# Mutations in a minibinder against a bacterial Holliday junction resolvase

Target, a bacterial Holliday junction resolvase: MKQIFTIQGELPDFNSIIAASKQHWAQYYTFKQQYTNLVWLCARAALKPFQQFPVDFSIHWYCKDKRKDKDNISAGKKFILDGLIAARIIPSDSWRHVGNFEDKFYIDRANPRIVVSMTSQLPTETEETMETQPISET

Starting minibinder: QEEEVILNEELTKKIQKLMRRLDKFLDKGGKSKKEILKEIDSIIAIFKEFGFKNLEIPAKEMLERILSQ

The two are predicted to dock like this:
């Protein structure tokens, strides 16, 4: 199964997360929730729950400029996973449910956004058993 | 606009309450559709007032999805 959604704007980078974590705990909680809510809203508007796992991620980051390092930008995937879990698109961020990540980075000053492509693997033929009939109604 | 969407604590709590209602509506189906549409319209108006385009766009997409149900 392949699904795609877009998060408008930018997510916090690592340095912004660290700066927010130095605030009062209630302010830090509110900071985390606003970005989880953003991802949740984008996900619930566009996606349906995955039924097969793990899910592989291809994340395309469209940044407004080059001032932030790529590893700092990619720290924002924490909010992507948290929002997807909150939206019940995936059950958790464990190894069972989350596969590999690929990150690509672009510049788009006029339209900063994050395009998330998600693909669940189909069962291979070698995983089928001849003794048990799979119940597949889809 | 160069500023990221930064919600104050009160608006964040309001959005969380809306999300819980929408979550229940989407999971259970059908209940309070008219109320949920009113809540989404109210939230879109708030996003427009404060210039939160990054939230306005997905909120409008969700409204369209619910209307098509």
């Amino acid at each position: 199964m392949k699904q795609i959604f877009t998060i408008q704007g930018e997510l916090p980078d690592f340095n912004s997360i660290i700066a927010a974590s130095k605030q009062h705990w209630a302010q830090y909680y509110t900071f985390k929730q606003q970005y989880t809510n953003l991802v949740w809203l984008c996900a619930r508007a566009a996606l349906k729950p995955f039924q097969q796992f793990p899910v592989d991620f291809s994340i395309h980051w469209y940044c407004k400029d080059k001032r932030k390092d790529k590893d700092n930008i990619s720290a924002g995937k924490k909010f992507i996973l948290d929002g997807l879990i909150a939206a019940r698109i995936i059950p958790s961020d464990s190894w069972r449910h989350v596969g590999n990540f690929e990150d690509k980075f672009y510049i788009d000053r006029a339209n900063p956004r994050i395009v998330v492509s998600m693909t669940s693997q189909l069962p291979t033929e070698t995983e089928e058993t001849m003794e048990t009939q799979p119940i597949s109604e889809t | 606009q160069e500023e990221e969407v930064i919600l104050n604590e009160e608006l964040t709590k309001k959005i969380q309450k809306l999300m819980r209602r929408l979550d229940k509506f989407l999971d259970k189906g059908g209940k309070s559709k008219k109320e949920i549409l009113k809540e989404i319209d109210s939230i879109i108006a708030i996003f427009k007032e404060f210039g939160f385009k990054n939230l306005e766009i997905p909120a409008k997409e969700m409204l369209e999805r619910i209307l098509s149900q």

All structures and binding changes are computational predictions, not laboratory measurements.

## Round 1

Applied to the starting binder, T12A+D23A+N54L+E61K is predicted to be strongly detrimental to binding. In the parent (the best design so far), Asp23 forms salt bridges with target Arg44 and Arg88, Asn54 lies against target Gln8, and Thr12 and Glu61 only graze the surface. The variant has no reliable pose, and no single mutation can be blamed.

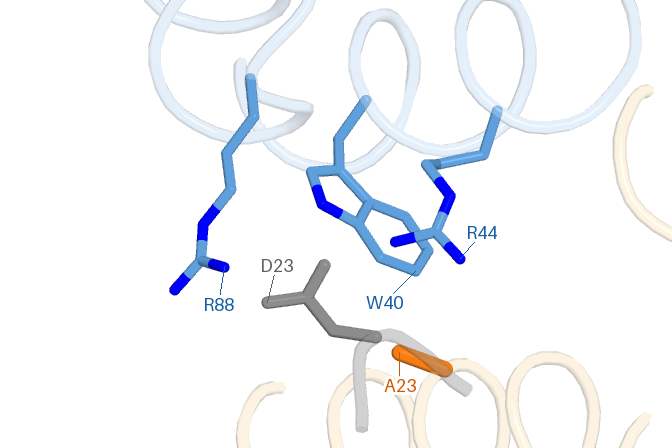
D23A near target Trp40, Arg44 and Arg88, with the old side chain gray, the new one orange and target residues blue. Each close-up shows one of several predicted models, with close polar atoms joined by dashes; the discussion ignores those that don't recur across predictions.

## Round 2

E4D+D23S+R65V is expected to impair binding severely. Binder Asp4 keeps a negative charge at a position near target Glu10, and Ser23 cannot form salt bridges. Val65 cannot replace the hydrogen bonds from binder Arg65 to the backbone of target Arg44 and Leu47, one plausible reason why no dependable complex emerges.

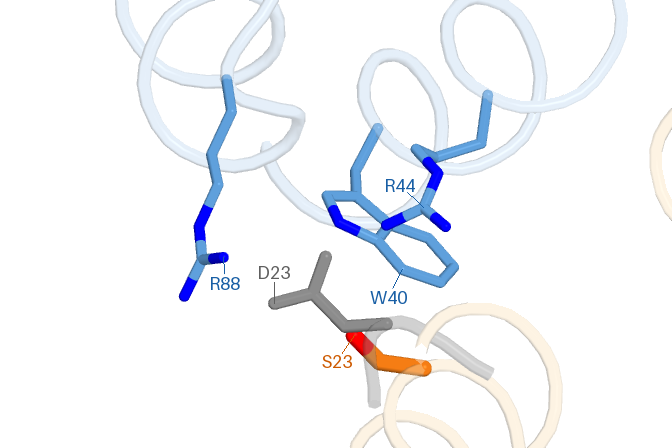
D23S beside target Trp40, Arg44 and Arg88.

## Round 3

Set against the parent, E9M+L55D+P58I is far inferior in predicted binding, with no trustworthy pose. Binder Glu9 is peripheral, but Leu55 and Pro58 in helix 3 cover target Leu38, Leu41 and Cys42. A carboxylate or a bulkier branched side chain may suit this nonpolar patch poorly.

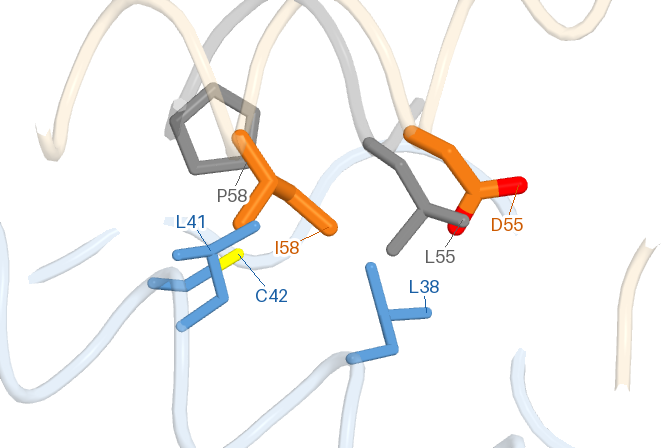
P58I and L55D, overlaid on the parent pose, with target Leu38, Leu41 and Cys42.

## Round 4

L7N is predicted to be highly detrimental to binding, leaving the binder's placement uncertain. Binder Leu7 rests on target Gln34 and hydrogen-bonds to it through the backbone. Asparagine retains that backbone, so the loss of nonpolar packing is the likelier cause.

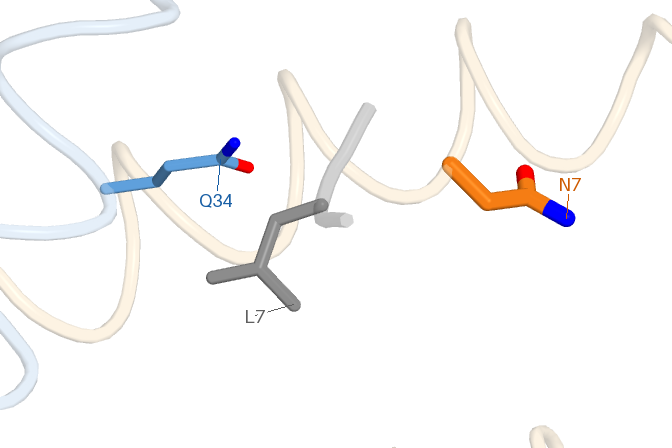
L7N, overlaid on the parent pose, with target Gln34.

## Round 5

V5F+E61R+M62L is predicted to improve binding, and the variant becomes the parent. Binder Leu62 keeps the methionine's contacts with target Leu41, Arg44 and Ala45 and adds Trp40. Phe5 has no persistent target contact, and Arg61, like the glutamate, only brushes target Ala45.

Elsewhere, binder Leu18, Leu22 and Ala59 gain contacts with target Trp40, Arg44 and Leu41, respectively, while the Asp23 salt bridge to target Arg44 and the Ile57 contact with target Gln8 disappear. Better nonpolar packing may outweigh these losses, though no mutation is tested alone.

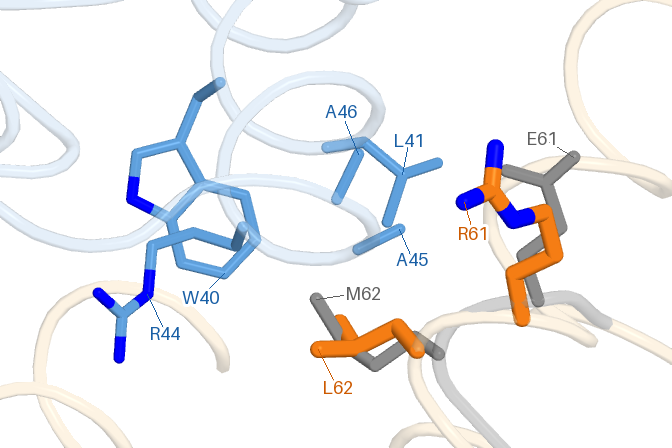
M62L and E61R with target Trp40, Leu41, Arg44, Ala45 and Ala46.

## Round 6

The P58M variant is predicted to bind far less well than the parent and finds no convincing pose. Binder Pro58 sits directly on target Leu41 and Cys42. Methionine is also nonpolar but much longer, which suggests that space here is limited.

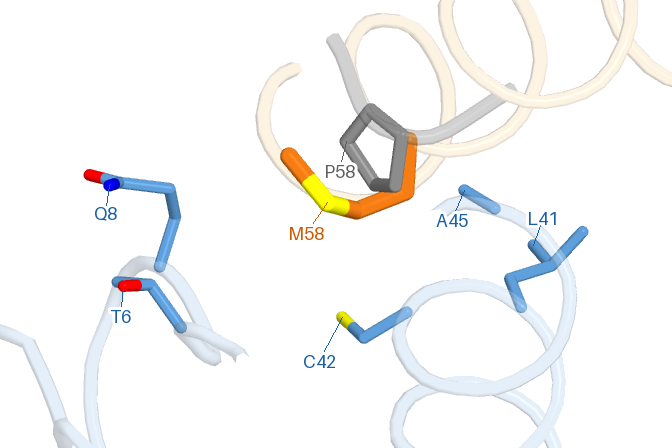
P58M with target Thr6, Gln8, Leu41, Cys42 and Ala45.

## Round 7

Q1N+N54K+R65H is predicted to be detrimental to binding. Binder position 1 still lacks a lasting contact, and Lys54 trades packing on target Gln8 for a hydrogen bond to the Glu10 backbone. His65 touches target Ala45 but lacks the arginine's hydrogen bonds. The pose moves, forming salt bridges from binder Asp23 and Asp27 to target Arg44 and a Met19 contact with target Leu41, while binder Leu7, Leu18 and Leu22 lose contacts. The gains apparently do not compensate.

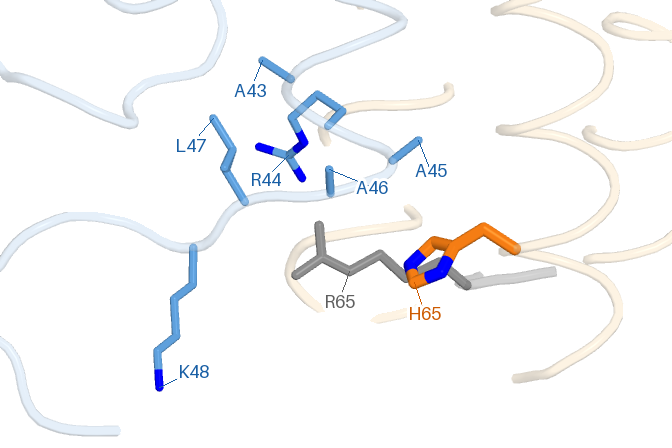
R65H beside target Ala43 through Lys48.

## Round 8

E9L+I15K+R65M is expected to weaken binding greatly, and no reliable complex results. Binder position 9 is marginal, but Lys15 puts a charge where isoleucine met target Asn37, and Met65 lacks the arginine's hydrogen-bond donors. Either change could contribute.

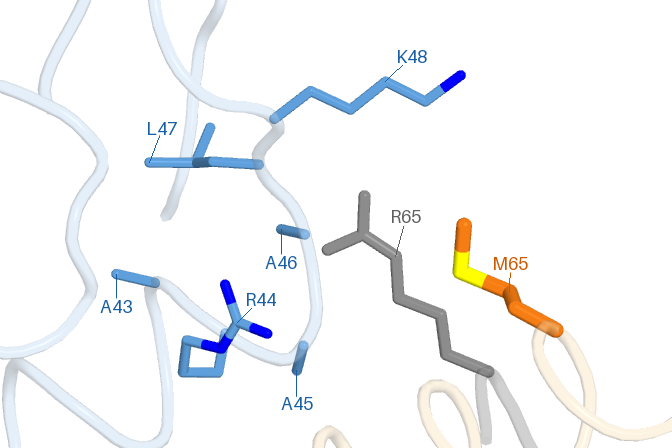
R65M, overlaid on the parent pose, with target Ala43 through Lys48.

## Round 9

Compared with the parent, A59N is far inferior in modelled binding and has no settled pose. Binder Ala59 lies against target Leu41, where a larger, polar amide probably finds neither room nor a hydrogen-bond partner.

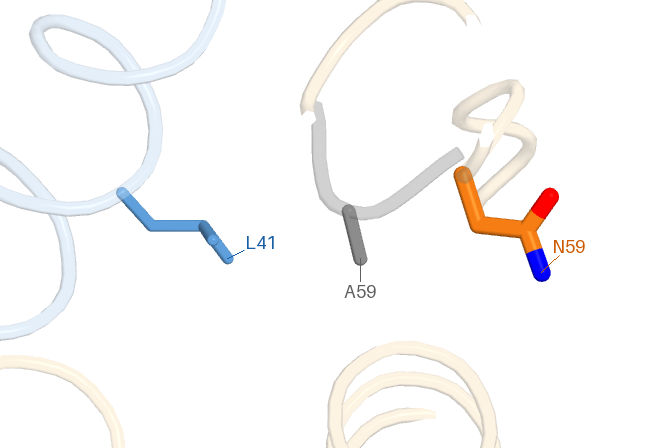
A59N, overlaid on the parent pose, with target Leu41.

## Round 10

R65Y is predicted to be unfavorable for binding. Binder Arg65 reaches the backbone of target Arg44 and Leu47, whereas Tyr65 makes no sustained contact. The site appears to need a long, flexible donor for the carbonyls at the end of the target helix.

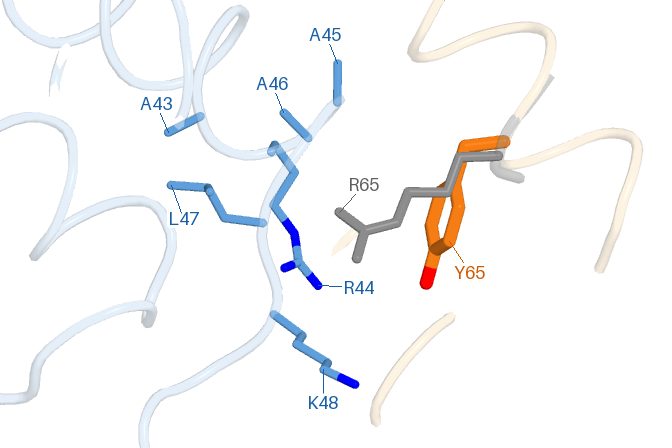
R65Y beside target Ala43 through Lys48.

## Round 11

L22Y+D23K+N54M+L55E sharply reduces computed binding, with no credible pose remaining. Binder Tyr22 adds bulk against target Trp40 and Arg44, and Lys23 replaces a salt bridge to target Arg88 with a like charge. Met54 alters the contact with target Gln8, and Glu55 brings a charge to target Leu38. Their effects cannot be separated.

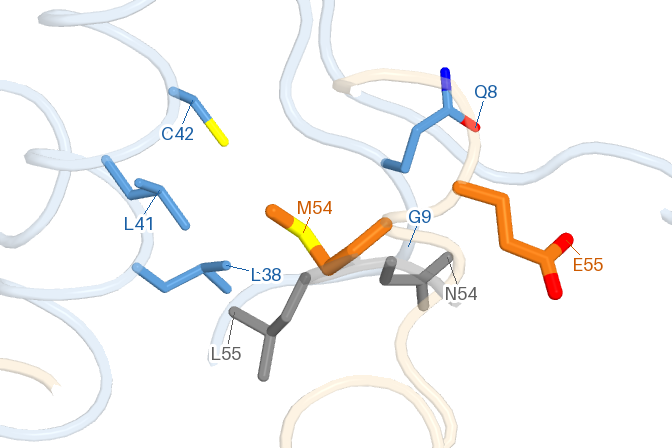
N54M and L55E with target Gln8, Gly9, Leu38, Leu41 and Cys42.

## Round 12

The L55F variant is superior to the parent in predicted binding and replaces it. Both leucine and phenylalanine rest on target Leu38, so no new partner explains the gain. The broader ring may cover this nonpolar surface more fully.

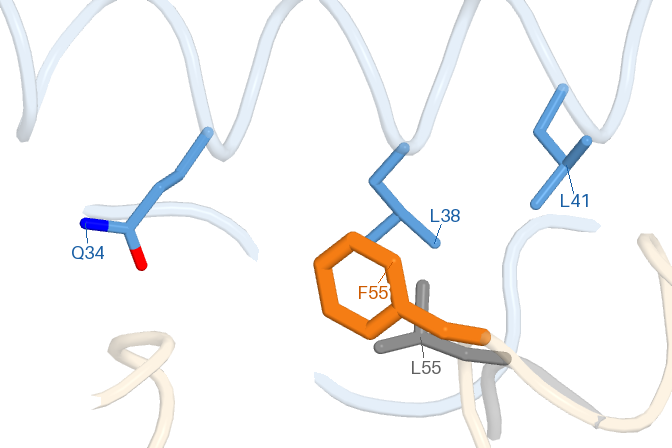
L55F with target Gln34, Leu38 and Leu41.

## Round 13

T12K+I15Q+D23A+N54L is predicted to be beneficial for binding and is carried forward. The contact at binder position 12 moves from target Gln33 to Thr30, and that at position 15 from Asn37 to Gln34. Ala23 gives up the salt bridge with target Arg88 and meets Trp40, while Leu54 stays on target Gln8. Binder Met19 gains contacts with target Asn37 and Leu41, and Gln16 exchanges a hydrogen bond to target Tyr29 for packing on Thr30.

Helix 1 seems to benefit from repacking, though credit belongs to the whole set. D23A and N54L also appear in round 1, so the opposite outcome there presumably reflects the different parent or the accompanying mutations.

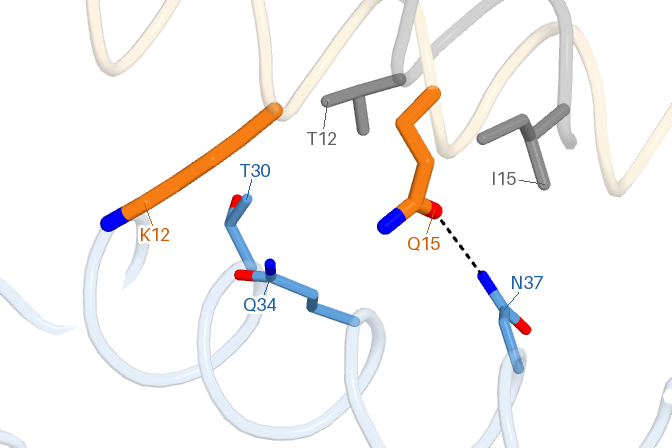
T12K and I15Q with target Thr30, Gln34 and Asn37, the old binder overlaid on the new pose.

## Round 14

R65F is expected to impair binding severely and leaves the pose unresolved. Besides its hydrogen bonds to the target backbone, binder Arg65 lies across target Ala45 and Ala46 in this parent. Phenylalanine offers nonpolar surface but no side-chain donor, which suggests that the hydrogen bonds matter.

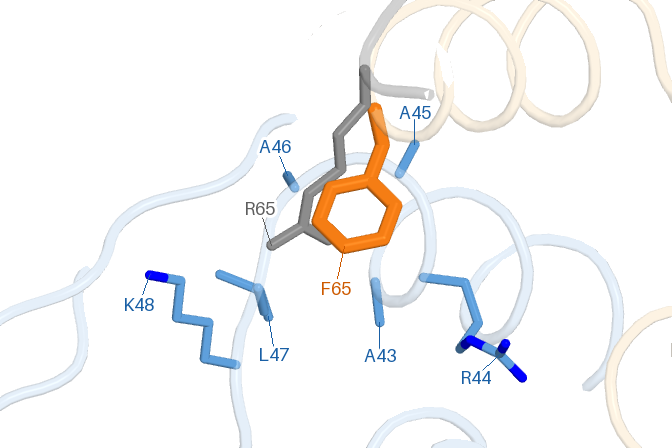
R65F, overlaid on the parent pose, with target Ala43 through Lys48.

## Round 15

Set against the parent, P58A is superior in computed binding and becomes the new parent. Binder Ala58 keeps the contacts with target Leu41 and Cys42. Binder Leu54 now reaches target Leu38, and Arg61 hydrogen-bonds to the backbone of target Thr6. Alanine is small and restores a backbone amide hydrogen, which may let helix 3 seat better.

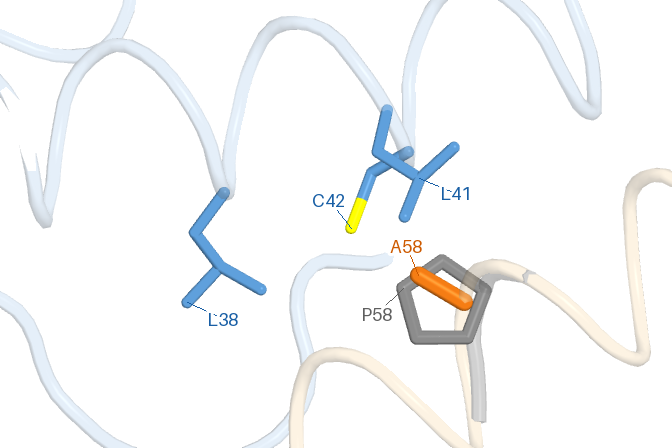
P58A with target Leu38, Leu41 and Cys42.

## Round 16

M19K+A23Q+L26S is predicted to be strongly detrimental to binding, with no dependable pose. Binder Met19 spans target Asn37, Trp40 and Leu41, Ala23 touches Trp40, and Leu26 rests on Arg44. Making all of them polar or charged probably disrupts this face of helix 1.

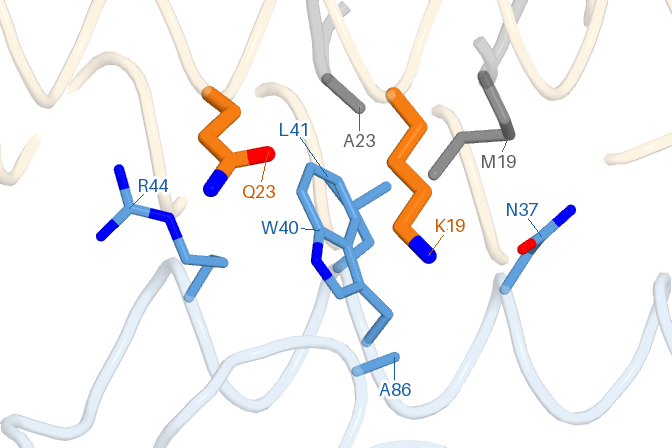
M19K and A23Q with target Asn37, Trp40, Leu41, Arg44 and Ala86.

## Round 17

F55H weakens modelled binding. Binder Phe55 covers target Asn37 and Leu38, whereas His55 retains only Leu38. The smaller, more polar ring appears to match this surface less well.

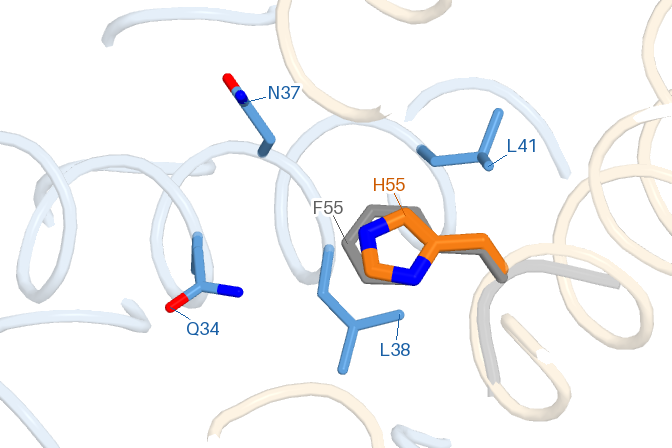
F55H with target Gln34, Asn37, Leu38 and Leu41.

## The best design and what the target favors

The best design, from round 15, carries V5F+T12K+I15Q+D23A+N54L+L55F+P58A+E61R+M62L. It is predicted to bind far better than the starting design, with a confidently modelled interface.

Final sequence: QEEEFILNEELKKKQQKLMRRLAKFLDKGGKSKKEILKEIDSIIAIFKEFGFKLFEIAAKRLLERILSQ

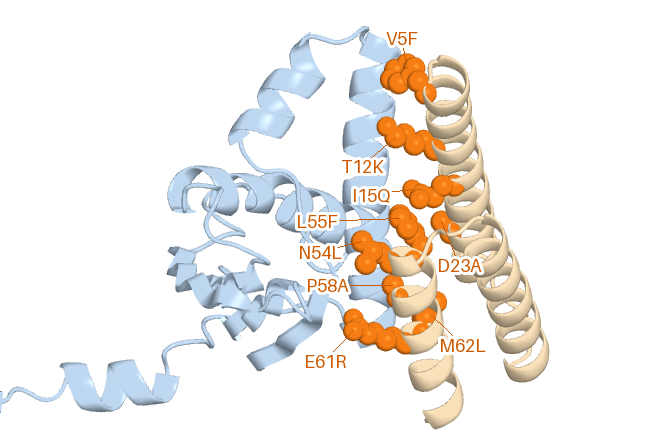
The final complex, with the target pale blue, the binder pale orange and side chains that differ from the start as orange spheres.

The predictions favor nonpolar coverage of the target helix from Asn37 to Ala46. Binder Met19, Leu22 and Ala23 meet target Trp40, and Leu26 meets Arg44. On helix 3, Leu54 and Phe55 cover target Leu38, and Leu62 covers Ala45. Single mutations support a large nonpolar ring at binder position 55, alanine at 58 and 59 near target Leu41, and leucine over asparagine at 7.

Polar contacts border this core. Binder Arg65 hydrogen-bonds to the backbone of target Arg44 and Leu47, and every variant replacing it fares worse. Binder Arg61 engages target Thr6 and Gln8, and Asp27 pairs with target Arg44, whereas the original Asp23 salt bridges appear dispensable. The predictions argue against bulk at binder positions 58 and 59, polar or charged residues at 55, a polar face across 19, 23 and 26, and loss of the arginine at 65.